# Designing a minibinder against an MmcQ/YjbR family protein

How does a small helical protein hold on to a surface that mixes oily side chains with many charged ones? Nonpolar groups are best shielded from water, while charged groups are costly to bury without a partner. That is the problem at this site on an MmcQ/YjbR family DNA-binding protein from the Terrabacteria group. Every structure and binding effect described here comes from computer prediction, not from experiment.

Target sequence: MTNTDDVERIALSFPETVHEDTGFRVRQKGFCWYYAEKVPGQKGRTLHDDVLAIRVANEDEKQALIAADPTKFFTDDHYRGFPAILVRLPALDTVELAELIEDAWRIQAPKTLVKAFDLARTLS

Starting binder sequence: QHVDMSGAYGWTPEEARNALRRLKQLLAESDSPDNRIKYVRYISRVRRALKEFVENGEDPDALEQ

The two are predicted to dock like this:
């Protein structure tokens, strides 16, 4: 089971990541953020801090993740065509969460920053 | 689980294509949700690397795929 403390610790471990509002950004690009659900018949959105939206490469990856494990992964109409997957934090362990967040950070971070990160990891 | 996905250095376009073929095979053979998630993620990473090779002019063979 993972929670908001795990998300914050993991996301902020990546270079140049900041926590702003309900999400995490690298160089102004969000790569994960808490899910705000639009409930039919309700004005505004309901925030779910047990569900994290995570940037993925494309819609195909999103659909493949949902097919692989719909108990962990889902989407809604707000995210149709947008390359992010909704993840149920209680259904993950910390290793799984860290892998997903790193993938998202790698997608959004500048290539030079990713290369520097990879070099620093191999040197330690 | 035979594919090393640490992407620090040294991936050639040929290595990326070989990894992609192996990952698709592993995904098709897998009955474990956790392994299927892992293979889906790795396939996406490798496809992105291949796209970057083409964009950088580093993989002329990718134009034939």
């Amino acid at each position: 089971m993972t929670n908001t403390d795990d998300v914050e610790r993991i996301a902020l471990s990546f270079p140049e990541t900041v926590h702003e509002d309900t999400g995490f950004r690298v160089r102004q690009k969000g790569f994960c953020w808490y899910y705000a659900e639009k409930v039919p018949g309700q004005k505004g959105r309901t925030l779910h801090d047990d569900v994290l939206a995570i940037r993925v490469a494309n819609e195909d990856e999103k659909q493949a993740l949902i097919a692989a494990d719909p108990t962990k992964f889902f989407t809604d109409d707000h995210y149709r065509g947008f390359p992010a997957i909704l993840v149920r934090l209680p259904a993950l362990d910390t290793v799984e969460l860290a892998e997903l967040i790193e993938d998202a950070w790698r997608i959004q971070a500048p290539k030079t920053l990713v290369k520097a990160f990879d070099l620093a990891r191999t040197l330690s | 689980q035979h594919v090393d996905m640490s992407g620090a250095y040294g991936w050639t376009p040929e290595e990326a294509r070989n990894a992609l073929r192996r990952l698709k095979q592993l995904l098709a053979e897998s009955d474990s949700p956790d392994n299927r998630i892992k293979y889906v993620r790795y396939i996406s990473r490798v496809r992105r690397a291949l796209k970057e090779f083409v964009e950088n002019g580093e993989d002329p063979d990718a134009l034939e795929q």

The 65-residue binder meets the target mainly through its third helix. Each mutant is built on and compared with the working design, the best one so far. Edits are always in the binder.

## 1. Ile37 to Met, Val40 to Ile, Arg48 to Trp

All three sit in helix 3. Ile37 rests against target Asp69 and Phe73, Val40 against target Ala64 and Leu65, and Arg48 grazes target Ile107.

Predicted binding is far weaker, with no reliable placement of the binder. The new side chains are longer or bulkier, so crowding is a possible cause. The edits are dropped.

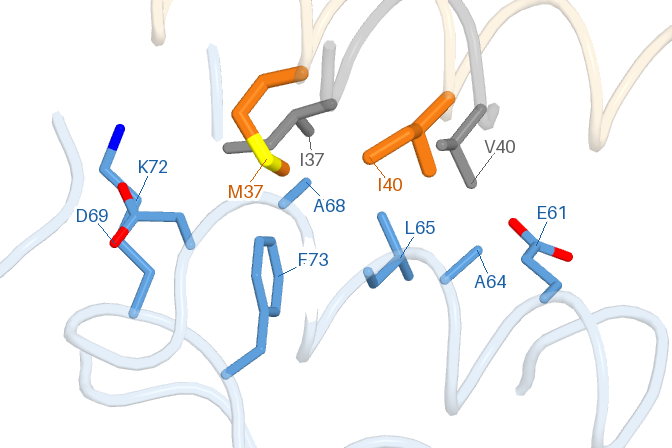
Ile37 to Met and Val40 to Ile, overlaid on the earlier pose near target Ala64, Leu65 and Phe73, with old side chains gray, new ones orange and target residues blue. Dashes in these pictures mark polar contacts in a single prediction; some don't hold up in repeat predictions, and the text doesn't count them.

## 2. Tyr9 to Glu, Arg41 to Lys, Glu52 to Asp

Tyr9, in helix 1, leans on target Thr122. Arg41 lies across target Glu99 and Leu100 and forms salt bridges with Glu99 and Asp103. Glu52 brushes target Lys111.

Predicted affinity is lower, and the mutant is set aside. Asp52 pairs with Lys111, but Glu9 lands near the like charge of target Asp118. Lys41 keeps Leu100 and Asp103 while trading Glu99 for target Glu61. Repulsion at position 9 or the rearranged salt bridges may outweigh the new pair.

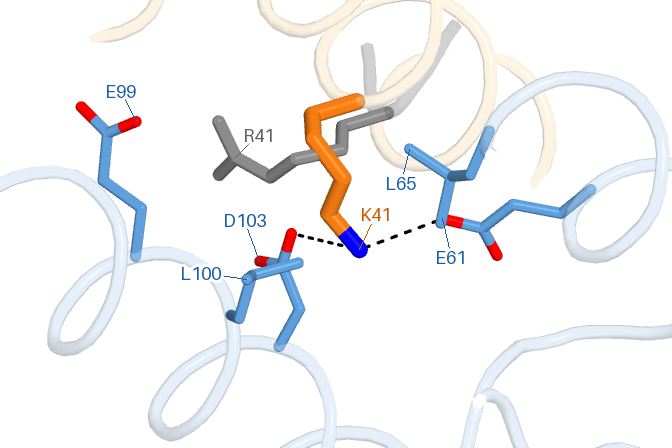
Arg41 to Lys among target Glu61, Glu99, Leu100 and Asp103.

## 3. Tyr9 to Thr, Pro33 to Ile, Ile37 to Tyr

Tyr9 touches target Thr122. Pro33, at the start of helix 3, shares target Asp69 with Ile37, which also meets Phe73.

The set is predicted to diminish binding sharply and is discarded. No dependable complex emerges. Tyrosine may be too large beside the target's loop, and proline often suits the start of a helix.

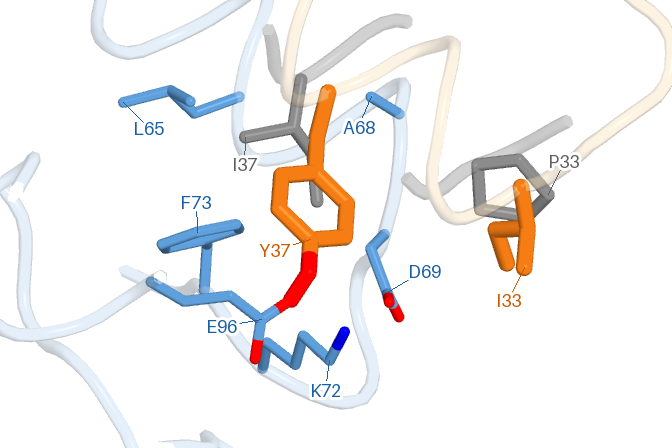
Ile37 to Tyr and Pro33 to Ile beside target Asp69, Lys72 and Phe73.

## 4. Tyr9 to Val, Ile37 to Met, Arg41 to Ile

These edits replace the contacts of Tyr9 with target Thr122, Ile37 with the Phe73 loop, and Arg41 with target Glu99, Leu100 and Asp103.

Predicted affinity is much lower and the binder's position is uncertain, so nothing is kept. Isoleucine cannot form salt bridges, which could leave the target's acids without a partner.

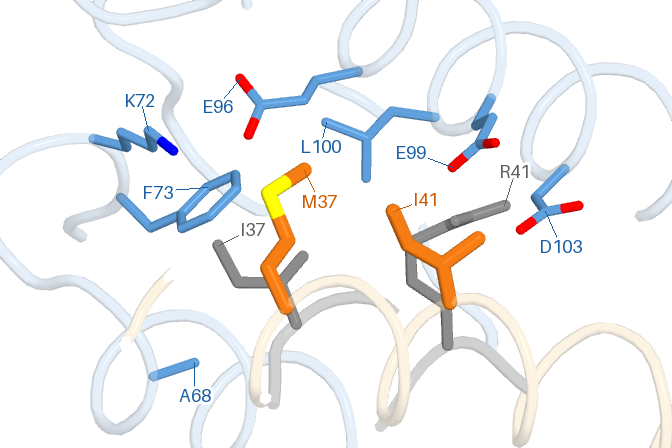
Arg41 to Ile and Ile37 to Met near target Phe73, Glu99 and Asp103.

## 5. Ala8 to Gly, Ile37 to Leu, Arg41 to Met

Ala8, in helix 1, has no lasting target contact. Ile37 covers target Phe73, and Arg41 pairs with target Glu99 and Asp103.

This mutant is rejected, with far weaker predicted binding and no settled pose. Methionine mimics arginine's long stem without its charge, and leucine branches differently from isoleucine. Either change could matter.

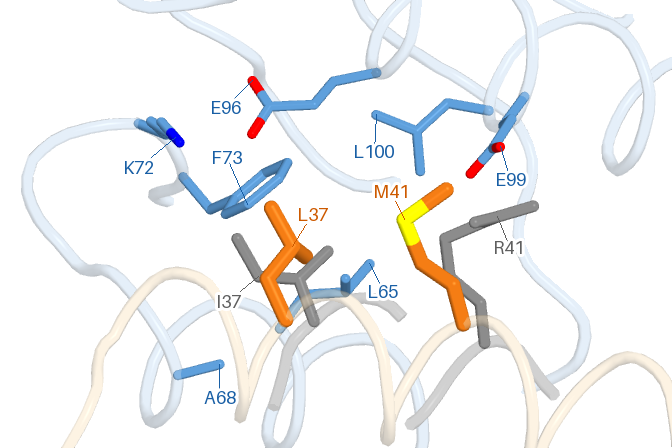
Arg41 to Met and Ile37 to Leu near target Phe73, Glu99 and Leu100.

## 6. Ile37 to Leu, Val40 to Ala, Glu52 to Tyr

Ile37 and Val40, a helical turn apart, together cover target Ala64, Leu65 and Phe73. Glu52 sits at the rim by target Lys111.

Predicted affinity is far lower, and the edits are abandoned. Without a trustworthy structure the cause is a guess, but alanine would leave part of this nonpolar patch uncovered.

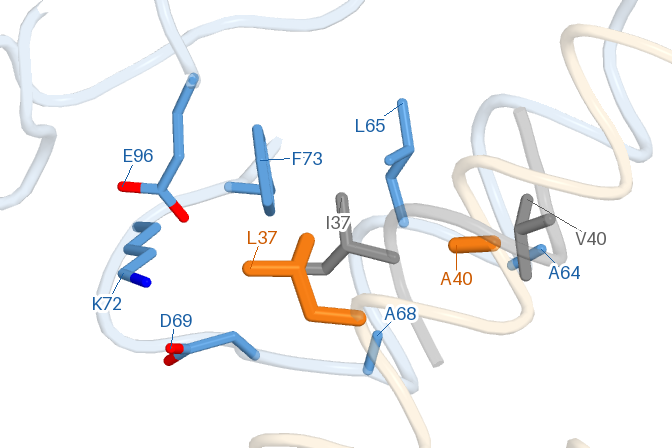
Ile37 to Leu and Val40 to Ala facing target Ala64, Leu65 and Phe73.

## 7. Asp34 to Tyr, Arg41 to Gln, Glu55 to Arg

Asp34 forms a salt bridge with target Lys72 but lies near the acidic Asp69 and Glu96. Arg41 pairs with target Glu99 and Asp103, and Glu55 skims target Lys111.

Predicted binding is about the same, so the working design stays. The binder, however, sits differently. Tyr34 hydrogen-bonds to Asp103 and lies against it and target Arg106, while Gln41 and Arg55 make no steady contact. The new pose may compensate for losing Arg41, so it says little about glutamine in the original one.

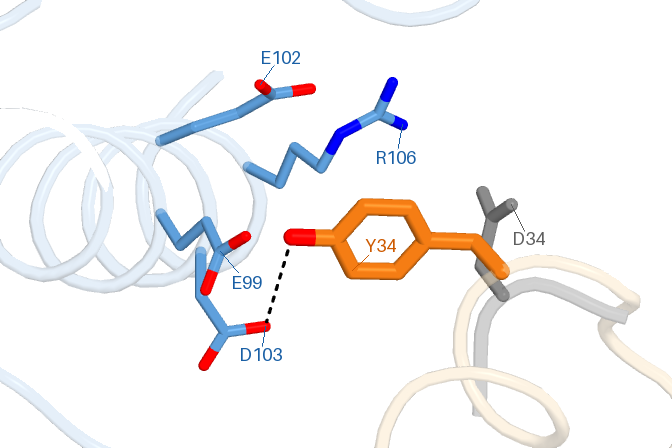
Asp34 to Tyr near target Asp103 and Arg106, with the old binder overlaid on the new pose.

## 8. Gly7 to Ser, Arg22 to Glu, Asp34 to Thr

Gly7 grazes target Asp118, and Arg22, in helix 2, makes no regular contact. Asp34 sits between target Lys72 and nearby acids.

Predicted affinity is essentially unchanged, and the edits are not adopted. Ser7 and Glu22 stay off the target, while Thr34 only brushes Lys72 and Glu96. The lost attraction and the relieved repulsion may roughly cancel.

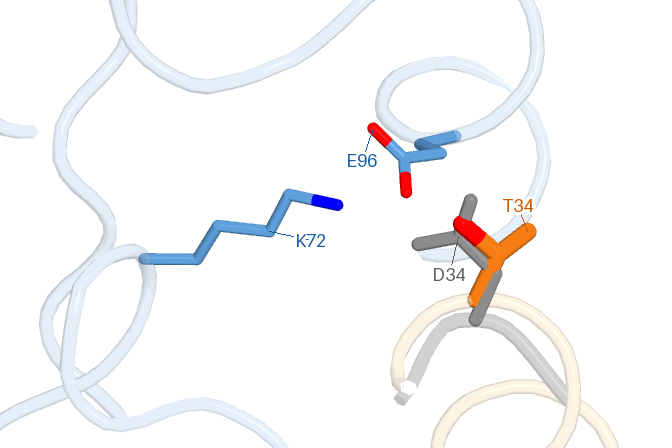
Asp34 to Thr beside target Lys72 and Glu96.

## 9. Asp34 to Gln, Arg41 to Tyr, Ser44 to Met

Asp34 pairs with target Lys72, and Arg41 with target Glu99 and Asp103. Ser44 sits against target Glu61 and hydrogen-bonds to it.

The combination is predicted to diminish binding greatly and is dropped. No clear pose is found, perhaps because salt bridges and a hydrogen bond disappear together as bulk is added.

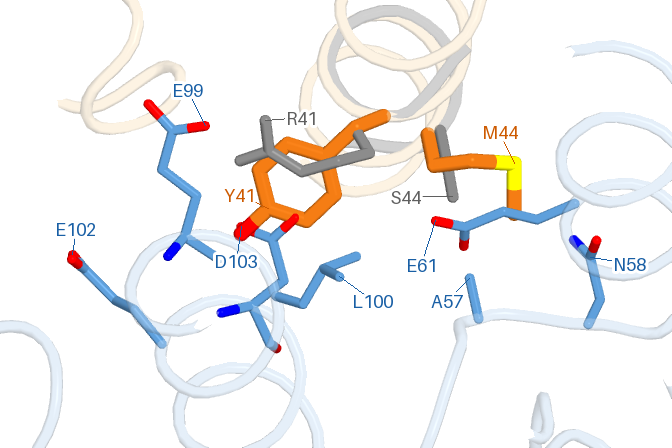
Arg41 to Tyr and Ser44 to Met on the earlier pose, near target Glu61, Glu99 and Asp103.

## 10. Ile37 to Thr, Arg41 to Leu, Arg48 to Glu

Along helix 3, Ile37 meets target Phe73, Arg41 reaches target Glu99 and Asp103, and Arg48 lightly touches target Ile107.

Predicted binding is much weaker, with no credible docking, and the working design stands. Removing two positive charges and adding a negative one probably suits this acidic surface poorly.

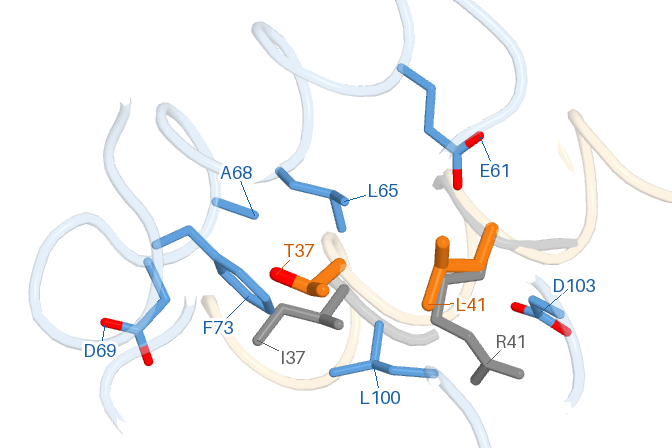
Arg41 to Leu and Ile37 to Thr on the earlier pose, near target Phe73, Leu100 and Asp103.

## 11. Pro33 to Leu, Ser44 to Thr, Glu52 to Gln

Pro33 rests on target Asp69, Ser44 bonds to target Glu61, and Glu52 grazes target Lys111.

Predicted affinity is far lower and the pose is unresolved, so these edits go no further. Threonine keeps a hydroxyl, but its extra methyl may not fit. Losing the proline is another candidate.

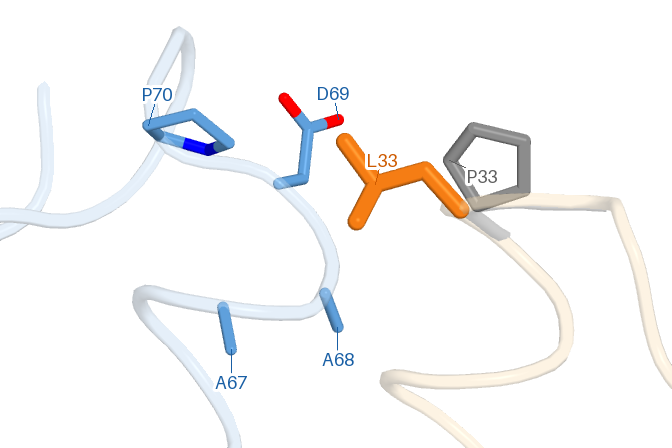
Pro33 to Leu on the earlier pose, beside target Ala68, Asp69 and Pro70.

## 12. Pro33 to Ile, Ser44 to Asn, Arg48 to Met

The original residues touch target Asp69, Glu61 and, lightly, Ile107, respectively.

With far weaker predicted binding and no reliable complex, the mutant is discarded. Like mutant 11, it replaces Pro33 and enlarges residue 44, so the two effects cannot be separated.

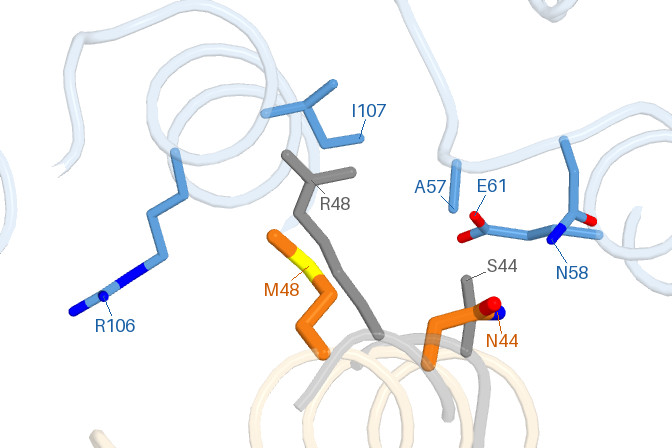
Ser44 to Asn and Arg48 to Met near target Ala57, Glu61 and Ile107.

## 13. Tyr9 to Arg, Asn18 to Ala, Val54 to Ala

Tyr9 leans on target Thr122. Asn18 in helix 2 and Val54 in helix 3 have no steady target partner.

Predicted affinity is higher, and this becomes the working design. None of the new residues holds a steady target contact, so contacts do not explain the gain. Alanine favors helices and might stabilize the binder itself.

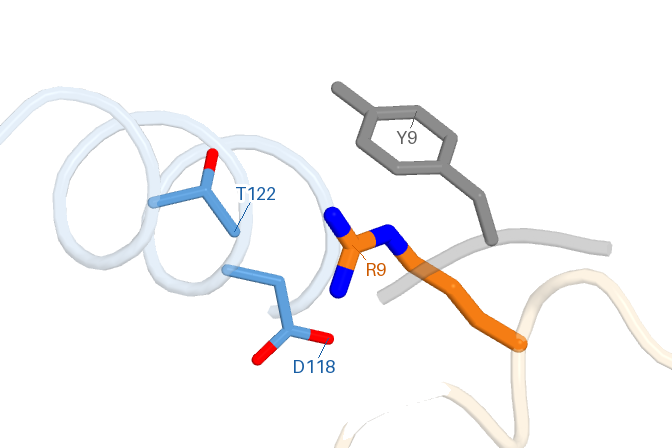
Tyr9 to Arg near target Asp118 and Thr122, with the old binder overlaid on the new pose.

## 14. Arg9 to Asn, Asp34 to Gln, Val40 to Phe

Arg9 has no regular partner, Asp34 pairs with target Lys72, and Val40 fits against target Ala64 and Leu65.

These edits are predicted to diminish binding severely and are not kept. The binder cannot be placed with confidence. Since other replacements of Asp34 were tolerated, the bulky ring at position 40 is the likelier suspect.

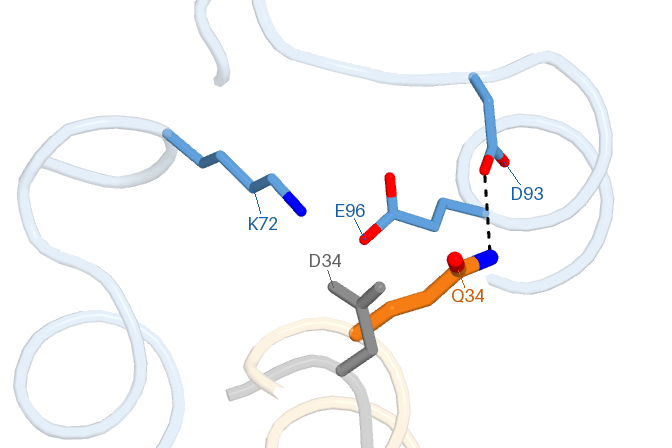
Asp34 to Gln near target Lys72, Asp93 and Glu96.

## 15. Arg9 to Thr, Arg36 to His, Glu52 to Asp

Arg9 is off the target, Arg36 brushes target Ala68, and Glu52 now lies against target Lys111.

Predicted binding is much weaker, and the mutant is dropped. Thr9 makes no steady contact, His36 still brushes Ala68, and Asp52 gains a salt bridge with Lys111. Elsewhere, binder Pro33 leaves target Asp69, and binder Arg45 nears the like charge of target Arg121. These shifts, or the loss of two arginines, may account for the decline.

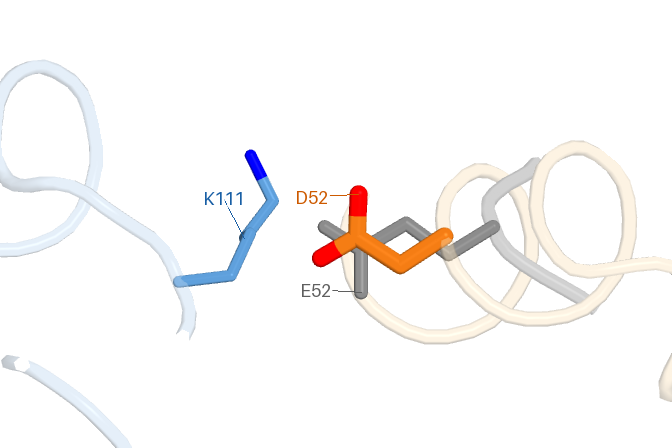
Glu52 to Asp beside target Lys111.

## 16. Arg9 to Ala, Ile37 to Leu, Arg41 to Asn

Arg9 lacks a steady contact, whereas Ile37 covers target Phe73 and Arg41 bridges target Glu99 and Asp103.

Predicted affinity is far lower, no pose is dependable, and the working design remains. Short, neutral asparagine probably cannot replace arginine's reach in this binding mode, although Leu37 may contribute too.

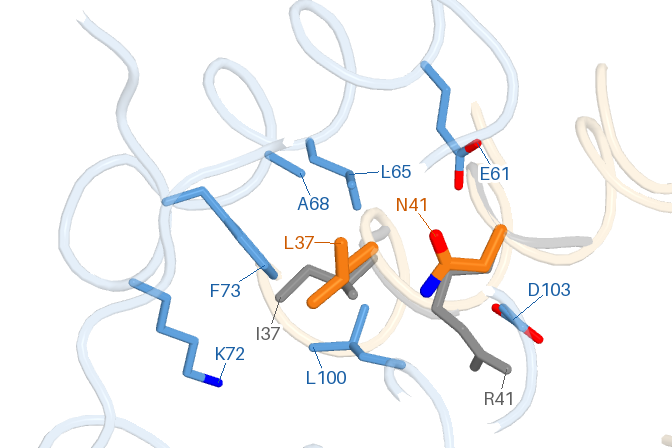
Arg41 to Asn and Ile37 to Leu on the earlier pose, near target Phe73, Leu100 and Asp103.

## 17. Arg9 to Tyr, Arg41 to Leu, Arg45 to Met

Arg9 has no fixed partner. Arg41 and Arg45 both form salt bridges with target Asp103, and Arg41 also pairs with Glu99.

The set is predicted to diminish binding heavily and is rejected. The model finds no convincing pose, plausibly because nonpolar side chains would now face those acids.

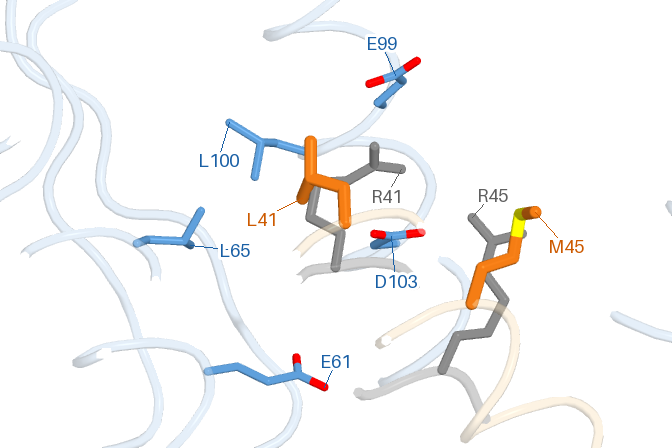
Arg41 to Leu and Arg45 to Met near target Glu99, Leu100 and Asp103.

## 18. Met5 to Tyr, Ser6 to Ala, Ala8 to Leu

All three lie in helix 1, and none touches the target consistently.

The edits are predicted to boost binding and enter the working design. Tyr5 lies against target Glu102 and Arg106 and hydrogen-bonds to Asp103, while Ala6 and Leu8 make no steady contact. Binder Arg9 now forms a salt bridge with target Asp118, though it also nears Arg106, and binder Arg36 settles on target Ala68. Tyrosine's ring and hydroxyl suit this site of long, charged side chains, but its share of the gain is not isolated.

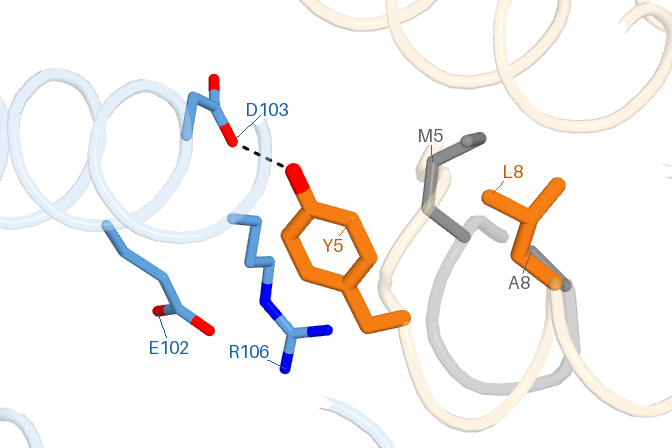
Met5 to Tyr and Ala8 to Leu, with target Glu102, Asp103 and Arg106 drawn and the old binder overlaid on the new pose.

## 19. Arg9 to Tyr, Ile37 to Ser, Ser44 to Ala

Arg9 pairs with target Asp118, Ile37 rests on target Asp69 and Phe73, and Ser44 hydrogen-bonds to target Glu61.

Predicted binding is weaker, so the edits are not kept. Tyr9 hydrogen-bonds to Asp118 in place of the salt bridge. Ser37 still touches Phe73 and bonds to target Glu96, while Ala44 meets Glu61 without a hydrogen bond. Binder Arg41 shifts from Asp103 toward Glu96, and binder Arg48 leaves target Ala57. Lost polar pairing and thinner nonpolar cover could both contribute.

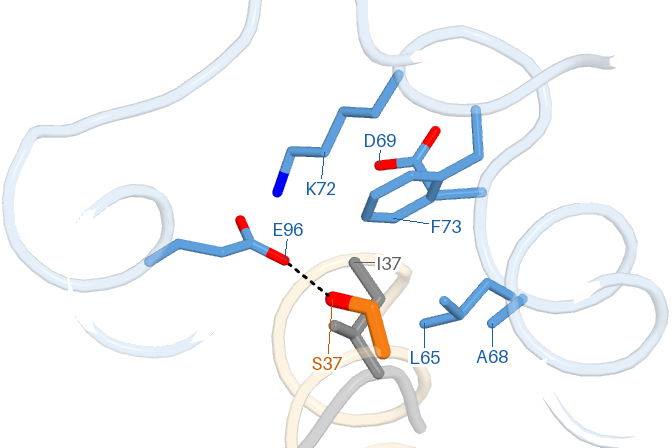
Ile37 to Ser near target Asp69, Phe73 and Glu96.

## What this target wants

The best design is mutant 18, which carries Tyr5, Ala6, Leu8, Arg9, Ala18 and Ala54. Its predicted affinity is far higher than that of the starting binder, and its interface is modelled with confidence.

Final binder sequence: QHVDYAGLRGWTPEEARAALRRLKQLLAESDSPDNRIKYVRYISRVRRALKEFAENGEDPDALEQ

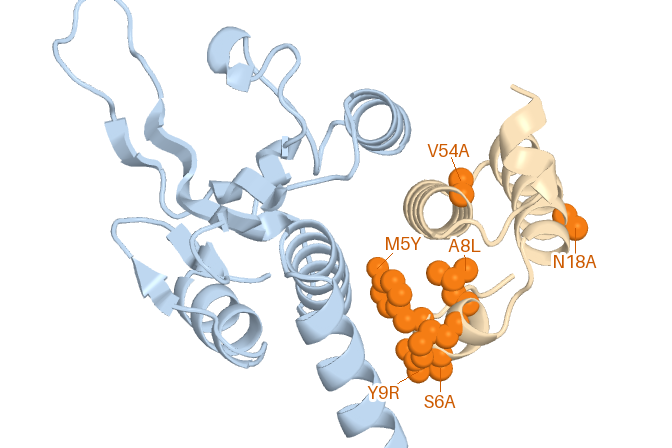
The whole final complex, with the target pale blue, the binder pale orange and side chains that differ from the start as orange spheres.

The predictions favor keeping the binding face of helix 3 intact, although grouped edits leave each position's role an inference. Medium-sized, branched nonpolar residues, Ile37 and Val40, cover target Ala64, Leu65 and Phe73. Long positive side chains, Arg41 and Arg45, pair with the acids at target Glu99 and Asp103. Small, polar Ser44 bonds to target Glu61. Pro33, Arg36, Arg48 and Glu52 line the edges, while position 34 appears more forgiving.

The gains come with edits outside that core. In helix 1, the favored design places a hydrogen-bonding aromatic at position 5, beside target Asp103 and Arg106, and a positive charge at position 9, facing target Asp118.

The predictions argue against stripping charge from Arg41 and Arg45 in this pose, adding bulk at positions 37, 40 or 44, replacing Pro33 with a large nonpolar residue, or putting an acid at position 9.